The binding site on this MchS3 family protein from Serratia asks a binder to cover greasy and charged groups at once. Phenylalanines in loops and leucines on strands lie close to an aspartate and a pair of arginines, so a partner has to shield nonpolar surface without stranding charges away from water. Every structure and outcome here reflects how a predictive model sees the interface, and none is a laboratory measurement.

Target sequence: MELTMRILKLLIPFLILHSSFLKAAENTEYEILKKTSFFSLGMNGFAGKISDGEMAYNAILNKNNSKDIFIRLAKDEKATPEAKLYAACGLIKLSYREMDPLFLPYKKNKITLLKGDVLRRVSFYDEYTLVLKHGCE

Starting minibinder, 86 residues: SVTATRIAPDRIRVTVGDRTIEGPLVPDKNPDPSENPKAEHARASDGDLEVFVMVDPSEDDPDDEDAFVLVTEDGKETLYVVLLQN

Backbone model:
Amino acid sequence: MELTMRILKLLIPFLILHSSFLKAAENTEYEILKKTSFFSLGMNGFAGKISDGEMAYNAILNKNNSKDIFIRLAKDEKATPEAKLYAACGLIKLSYREMDPLFLPYKKNKITLLKGDVLRRVSFYDEYTLVLKHGCE
Amino acid sequence: SVTATRIAPDRIRVTVGDRTIEGPLVPDKNPDPSENPKAEHARASDGDLEVFVMVDPSEDDPDDEDAFVLVTEDGKETLYVVLLQN
């Protein structure tokens, strides 16, 4: 009786710790993308650089659970509207169907785009509509 | 540690820490028709420091302007949004 309770007590903390560590390792790209302050696809800005936000987006897109991560990002109230546009890009590429319930709540938000050497402040809804129509390539 | 100042109708001065860059401020050639056709932009560089600026009237106060300043230094990009000074 006492020995079985001791073994169970040891297994429970180990399982909890193991799960927490895995989640922490998966959150690095999520936290980078969540805080991105501008949307950029491809080589833009000085010297034609891929943005940190896009690098995080691509890393998430390559994960086995990418669809669930992008759905979570779309619902995250602390994520920037730019991060949510990246989530829309990912979900379109993954053939997710129910886009509007996730993204129409943000239609009045504005976002900052970088294309080449030009910053633009545009409507989230206008860019989201383009994502639905053409994807993000 | 980032400031932006309109020093003439068509010129802007940007400070990044103790560095100062100036350049022409010009209208956006292809404004988004659904957004702000009055947006102005600038770019300037000094060595490894580069700035891209977009000036946009404030949504909350039409007498104010916001400067969106993308600072690139050592390959790291940071976007600042500051009140445009005069």
């Amino acid at each position: 009786m006492e020995l079985t309770m001791r073994i169970l007590k040891l297994l429970i903390p180990f399982l909890i710790l193991h799960s927490s560590f895995l989640k922490a390792a998966e959150n690095t790209e999520y936290e980078i993308l969540k805080k991105t302050s501008f949307f950029s696809l491809g080589m833009n800005g000085f010297a034609g650089k891929i943005s940190d936000g896009e690098m995080a987006y691509n890393a998430i897109l390559n994960k086995n659970n990418s669809k669930d991560i992008f759905i979570r990002l779309a619902k995250d109230e602390k994520a920037t509207p730019e991060a949510k546009l990246y989530a829309a890009c990912g979900l379109i590429k993954l053939s997710y169907r129910e886009m509007d319930p996730l993204f129409l709540p943000y239609k009045k938000n504005k976002i900052t785009l970088l294309k080449g050497d030009v910053l633009r402040r545009v409507s989230f809804y206008d860019e989201y509509t383009l994502v639905l129509k053409h994807g993000c390539e | 540690s980032v400031t932006a100042t309109r020093i003439a109708p068509d010129r802007i001065r940007v400070t990044v820490g103790d560095r100062t860059i100036e350049g022409p401020l010009v209208p956006d050639k292809n404004p988004d028709p659904s957004e702000n056709p009055k947006a102005e932009h600038a770019r300037a560089s000094d060595g490894d420091l580069e700035v891209f600026v977009m000036v946009d009237p404030s949504e909350d106060d039409p007498d104010d302007e916001d400067a969106f300043v993308l600072v690139t230094e050592d390959g790291k990009e940071t976007l600042y949004v500051v009140l445009l000074q005069n």

The binder faces the target with strands 4 to 7 and a loop. Mutations always refer to the binder, and each mutant is made from and compared with the running best, initially the starting design.

## Mutant 1: D28S+P31F+E35S

In the binder's loop, Asp28 forms a salt bridge with target Arg120, Pro31 grazes that arginine, and Glu35 rests against target Val122. The mutant ranks worse and is set aside. The model cannot place it reliably. Losing the salt bridge is a plausible cause, but the three mutations cannot be separated.

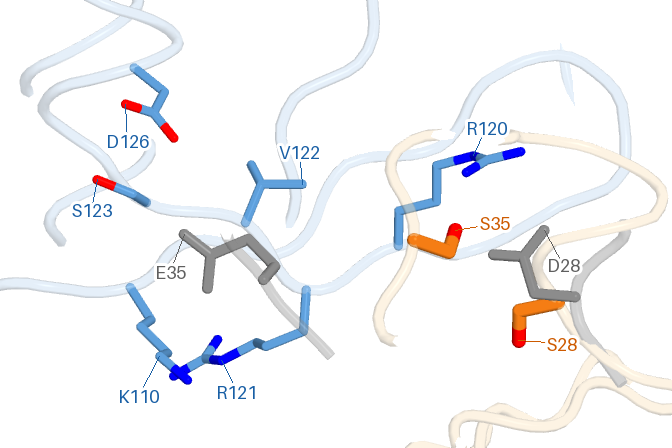
D28S and E35S overlaid on the starting pose near target Arg120 and Val122, with old side chains gray, new ones orange and target residues blue. Here and below, any dashes link polar atoms that lie close in one sampled model; the text follows the consensus of the predictions, so the two can differ.

## Mutant 2: E77R

This mutation reverses the charge of Glu77, which lies on strand 7 against target Phe38. Predicted affinity is about unchanged, so Glu77 stays. The arginine keeps the Phe38 contact and adds a hydrogen bond to the backbone of target Asn44. Such a bond may gain little if it merely replaces one to water.

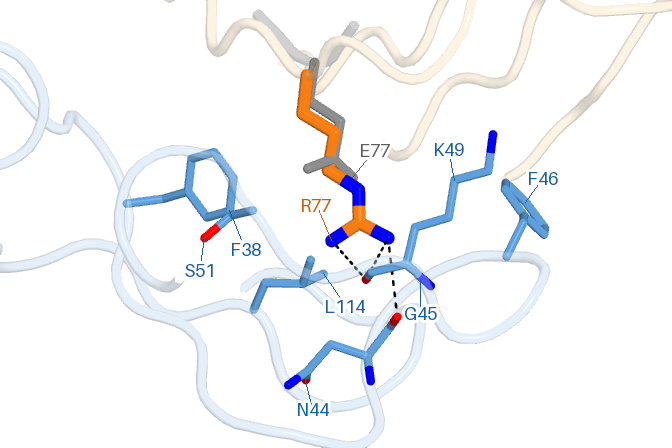
E77R with target Phe38, Asn44 and Phe46.

## Mutant 3: S34E+E50K+D56Y

Loop residue Ser34 brushes target Asp126. On strand 5, Glu50 leans on target Phe46, and Asp56 just reaches target Arg121. Together the mutations are predicted to impair binding, and none is kept. No dependable pose emerges, but the first could bring two acids together and the last removes an acid near an arginine.

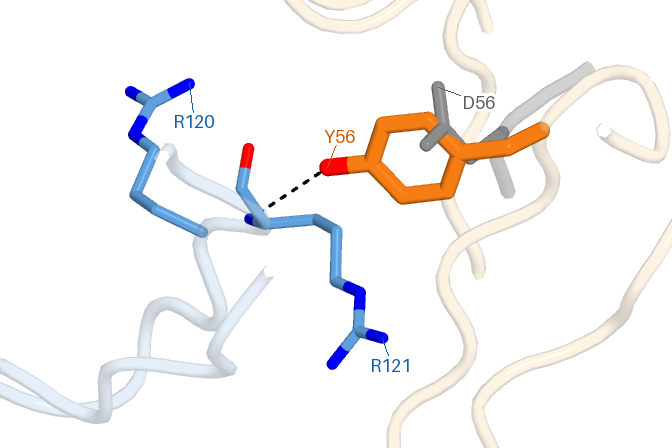
D56Y beside target Arg120 and Arg121.

## Mutant 4: D32E+E35L+R43E

Asp32 and Glu35 in the loop meet target Arg120 and Val122 respectively, the former only lightly. Arg43, on strand 4, lies against target Asp117 in a salt bridge. This mutant scores far below the running best and is dropped. Its placement is uncertain. Turning the salt bridge into a pair of repelling acids is the likeliest explanation, although R43E is not tested alone.

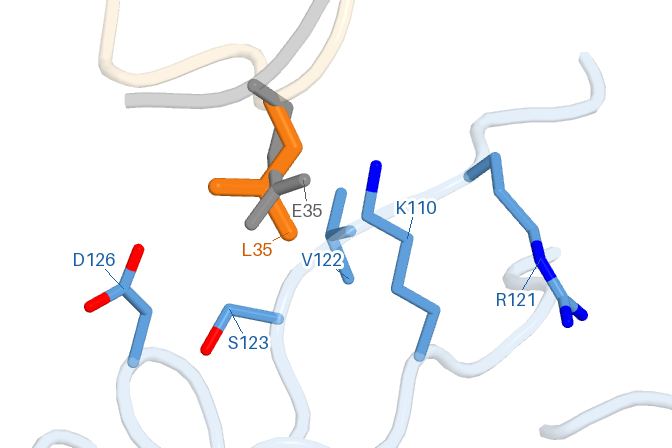
E35L overlaid on the starting pose near target Arg121, Val122 and Ser123.

## Mutant 5: E35R

Here the only change is to Glu35, the loop residue beside target Val122. By the model, the mutant is less likely to bind, so the glutamate remains. There is no trustworthy pose to inspect, but a positive side chain may be repelled by nearby target Arg120 and Arg121.

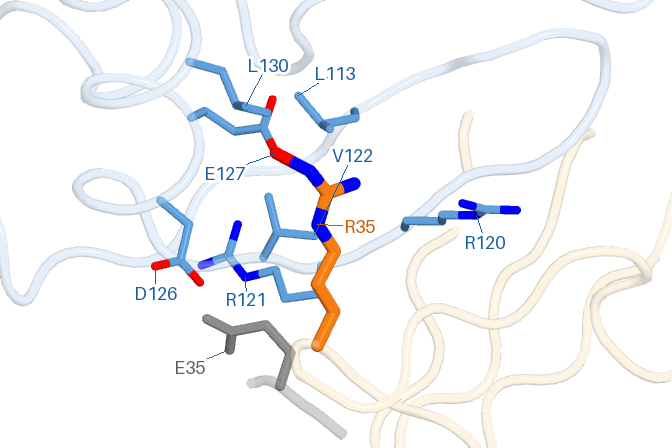
E35R among target Arg120, Arg121, Val122 and Asp126.

## Mutant 6: R43L+E50N+L79A

Arg43 pairs with target Asp117, Glu50 touches target Phe46, and Leu79 on strand 7 nestles among target Ser37, Phe38 and Thr112. Predicted affinity falls sharply, and the set is discarded. The model settles on no clear arrangement. Removing a salt bridge while trimming a well-surrounded leucine probably costs both electrostatic attraction and nonpolar packing, in unknown shares.

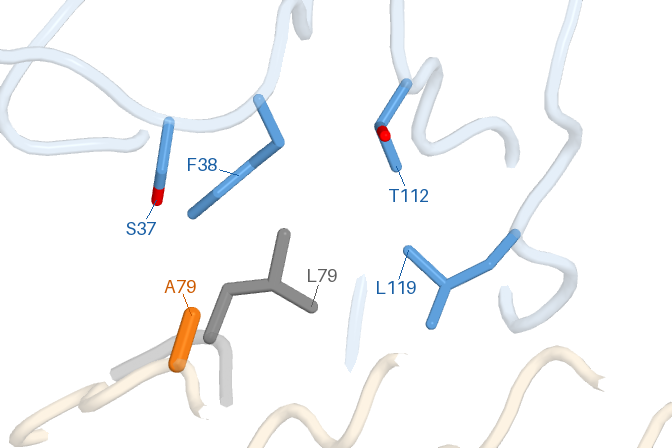
L79A overlaid on the starting pose beside target Ser37, Phe38, Thr112 and Leu119.

## Mutant 7: E35F

An aromatic ring replaces the loop's Glu35, next to target Val122. The mutant ranks about level with the running best and is not adopted. Phe35 lies against target Arg120 instead, and binder Asn30 also comes to rest on that arginine. Read alongside E35R, this suggests that position 35 can do without a negative charge more easily than it can accept a positive one.

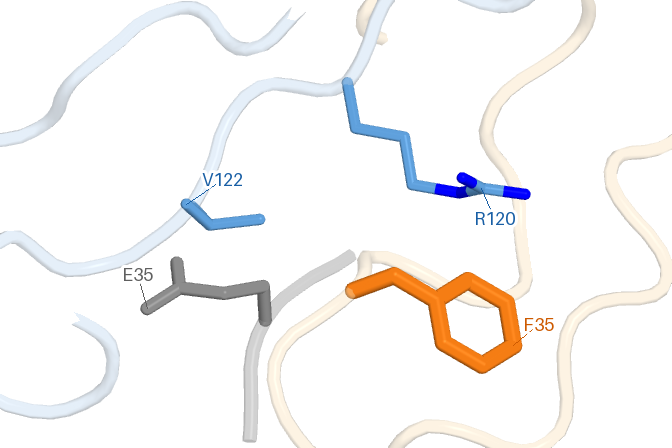
E35F with target Arg120 and Val122, the old binder overlaid on the new pose.

## Mutant 8: E35S+E50R+F68L

Glu35 contacts target Val122, Glu50 contacts target Phe46, and Phe68 on strand 6 lies along target Arg121. The combination scores below the running best, which stands. The modelled complex is too uncertain to read. An aromatic ring can attract an arginine's positive charge in a way leucine cannot, so F68L may contribute, as may either companion.

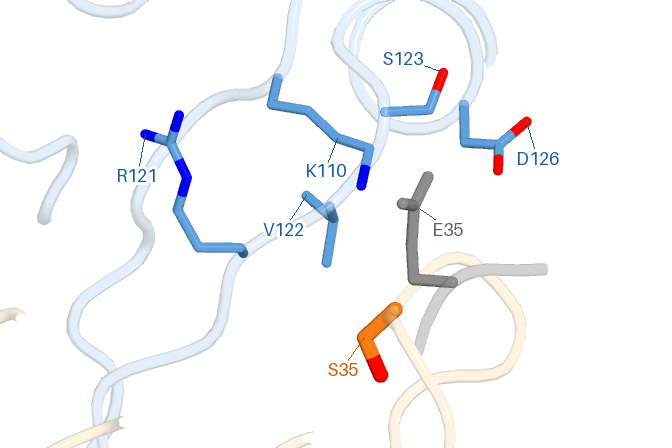
E35S near target Arg121, Val122 and Ser123.

## Mutant 9: E50H

On strand 5, histidine takes the place of Glu50, which sits against target Phe46. Predicted affinity rises greatly, and this mutant becomes the running best. His50 keeps the Phe46 contact, binder Thr72 joins it there, and binder Leu79 now reaches target Leu119. A largely neutral ring probably suits the phenylalanine better than a carboxylate, which is costly to strip of water.

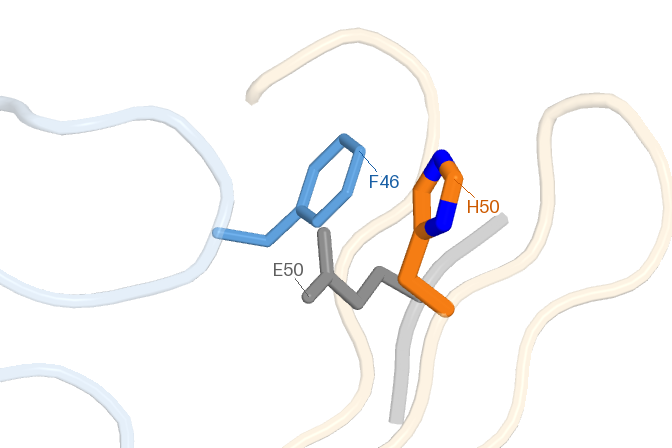
E50H beside target Phe46.

## Mutant 10: L79I

Leu79 on strand 7, now touching target Ser37, Phe38, Thr112 and Leu119, is exchanged for its isomer. The result ranks far worse, so leucine is retained. Ile79 holds on to Phe38 and Leu119 but loses Ser37 and Thr112. Among other shifts, binder Arg43 no longer lies snugly against target Asp117. Isoleucine branches closer to the backbone, so this spot appears to depend on shape as well as greasiness.

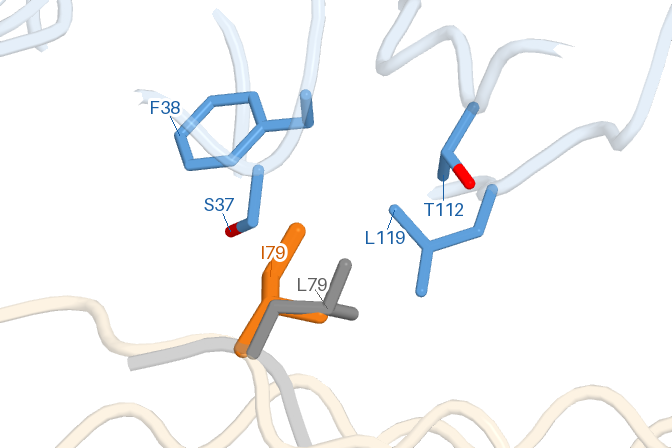
L79I with target Ser37, Phe38, Thr112 and Leu119.

## Mutant 11: F52I

This mutation removes the ring of Phe52, which spans target Gly45, Phe46 and Asp117 from strand 5. The ranking hardly moves, and the running best is unchanged. Ile52 keeps those neighbours and adds target Leu119, whose backbone gains a hydrogen bond from binder His41. Meanwhile, binder Met54 and Thr72 let go of target Arg120 and Phe46 respectively. The gains and losses may cancel.

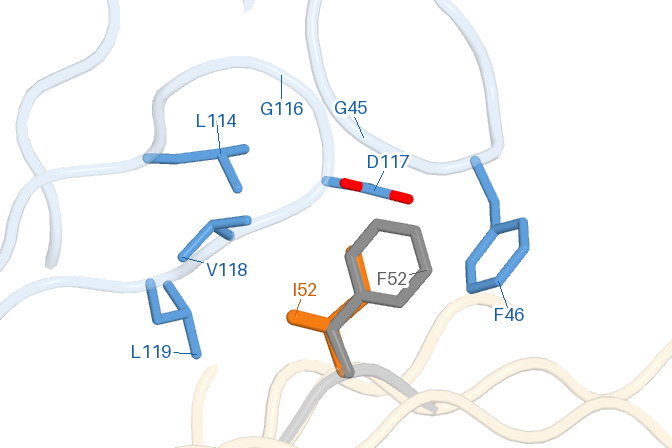
F52I among target Gly45, Phe46, Asp117 and Leu119.

## Mutant 12: H50I+F52K+M54Q

These positions line one face of strand 5. His50 meets target Phe46, Phe52 covers target Gly45, Phe46 and Asp117, and Met54 stretches along target Leu119 to Arg121. The model rates this mutant far less likely to bind, and it goes no further. No reliable pose is available, but putting a charge and an amide into a largely nonpolar row could well make it harder to bury.

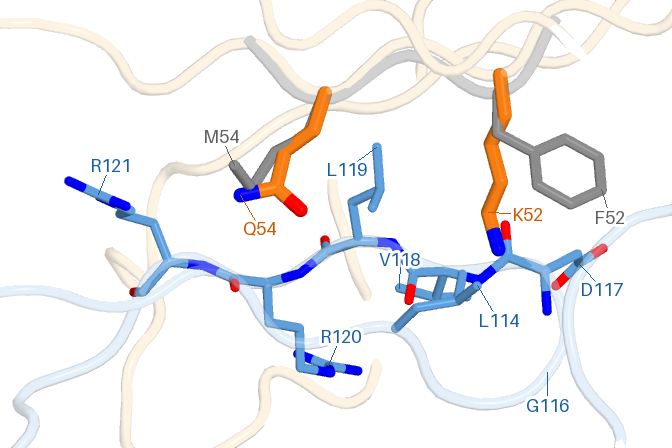
F52K and M54Q overlaid on the earlier pose near target Asp117, Leu119, Arg120 and Arg121.

## Mutant 13: H50G

Glycine removes the side chain that His50 presents to target Phe46. This is predicted to impair binding, so histidine stays. Gly50 scarcely reaches the ring, although binder Ser45 now touches it. The loss suggests that histidine offers useful contact of its own, beyond displacing the original acid.

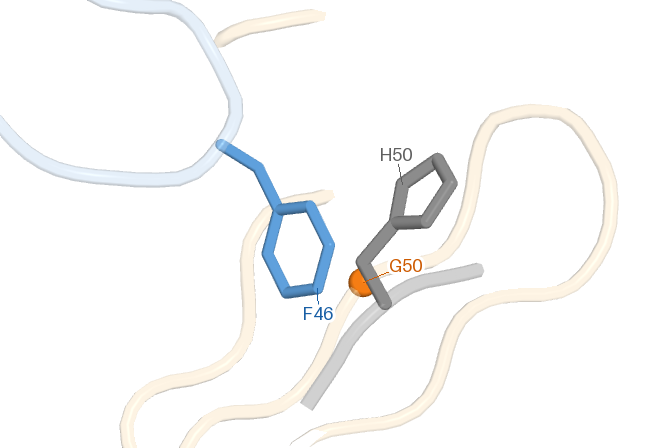
H50G beside target Phe46.

## Mutant 14: F52I+M54L+D64E

On strand 5, Phe52 touches target Gly45, Phe46 and Asp117, while Met54 follows target Leu119 to Arg121. Asp64, in a loop, has no steady partner on the target. The mutant scores above the running best and replaces it, carrying all three mutations forward.

Ile52 trades target Phe46 for Leu119, Leu54 keeps the methionine's contacts, and Glu64 stays unengaged. Binder His41 touches target Val118 and hydrogen-bonds to the Leu119 backbone, but it also does so with F52I alone, which is neutral. That makes the less flexible leucine a reasonable candidate for the gain, perhaps jointly with Ile52, though D64E cannot be excluded.

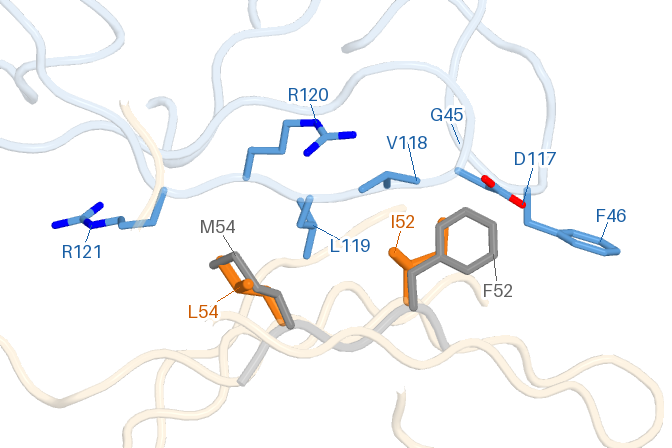
F52I and M54L with target Phe46, Asp117, Leu119, Arg120 and Arg121.

## Mutant 15: D32A+H41N+H50G

Loop residue Asp32 now touches target Val122 and lies near the like charge of target Glu127. His41 on strand 4 meets target Val118 and bonds to the Leu119 backbone, and His50 rests on target Phe46. The trio is predicted to improve binding and becomes the running best.

Ala32 only skims target Arg120 and Val122, Asn41 preserves the backbone hydrogen bond, and Gly50 makes little contact. Binder Ile52 picks up target Phe46 and Val118, and binder Ser34 settles against target Ser123. Since H50G alone ranks worse, relief of charge repulsion or a better fit at position 41 may outweigh its cost. The altered strand 5 may also make histidine easier to spare.

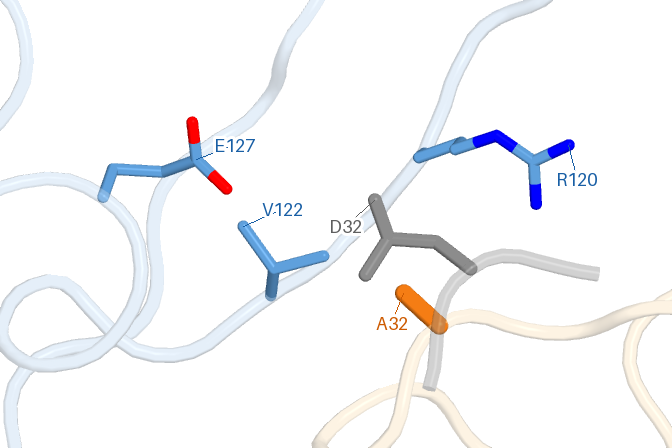
D32A with target Arg120, Val122 and Glu127.

## Mutant 16: E35S

Serine replaces the loop's Glu35, which by now lies against target Arg120 in a salt bridge. Predicted affinity holds about steady, and the mutation is not kept. Ser35 only grazes target Arg121 and Val122. The lost bridge may matter little because binder Asp28 also pairs with Arg120, or because new contacts with target Lys49 compensate.

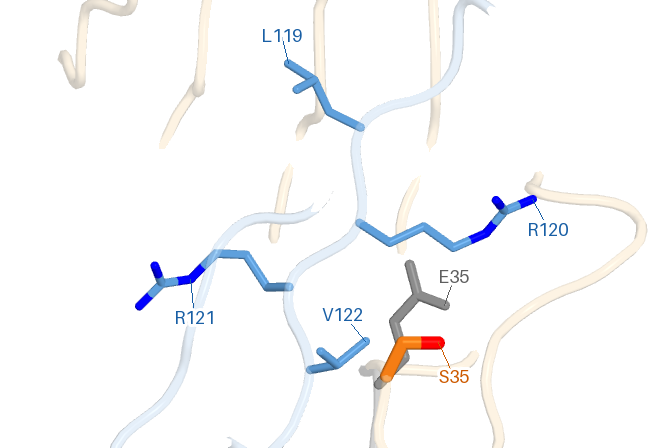
E35S near target Leu119, Arg120, Arg121 and Val122.

## What the predictions favor

The best design overall is mutant 15, which ranks far better than the start and has a confidently predicted interface. It carries D32A+H41N+E50G+F52I+M54L+D64E.

Final sequence: SVTATRIAPDRIRVTVGDRTIEGPLVPDKNPAPSENPKAENARASDGDLGVIVLVDPSEDDPDEEDAFVLVTEDGKETLYVVLLQN

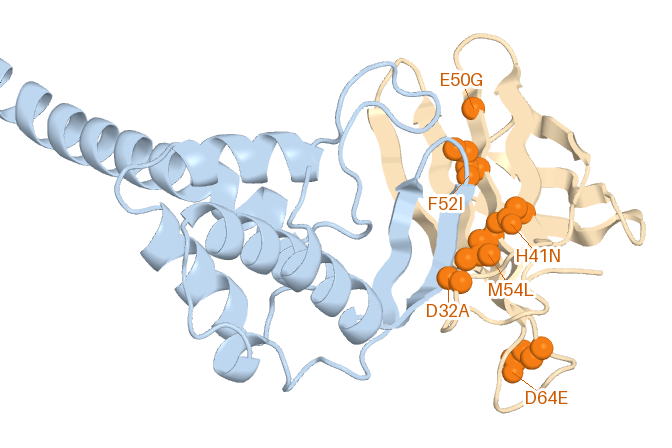
The final complex, with the target pale blue, the binder pale orange and side chains that differ from the start as orange spheres.

The predictions favor a nonpolar centre with carefully matched shapes. Binder position 79 prefers leucine against target Ser37, Phe38 and Thr112. Phenylalanine or isoleucine serves at 52, and Ile52 with Leu54 covers target Phe46 and the stretch from Asp117 to Arg121. Binder Phe68 lies along target Arg121, while the untested Leu70 meets target Phe38 and Leu114. At binder position 50, histidine is strongly favored over glutamate, and glycine appears in a better design only alongside other mutations.

Around that centre, the favored designs pair binder Arg43 with target Asp117 and binder Asp28 with target Arg120, although the evidence for both comes from combined mutations. Histidine or asparagine at binder position 41 can hydrogen-bond to the target's Leu119 backbone, and position 35 tolerates glutamate, phenylalanine or serine. The predictions argue against isoleucine at 79 and arginine at 35. More tentatively, they disfavor charged or polar side chains at 52 and 54, and acids placed near target Asp117 or Glu127.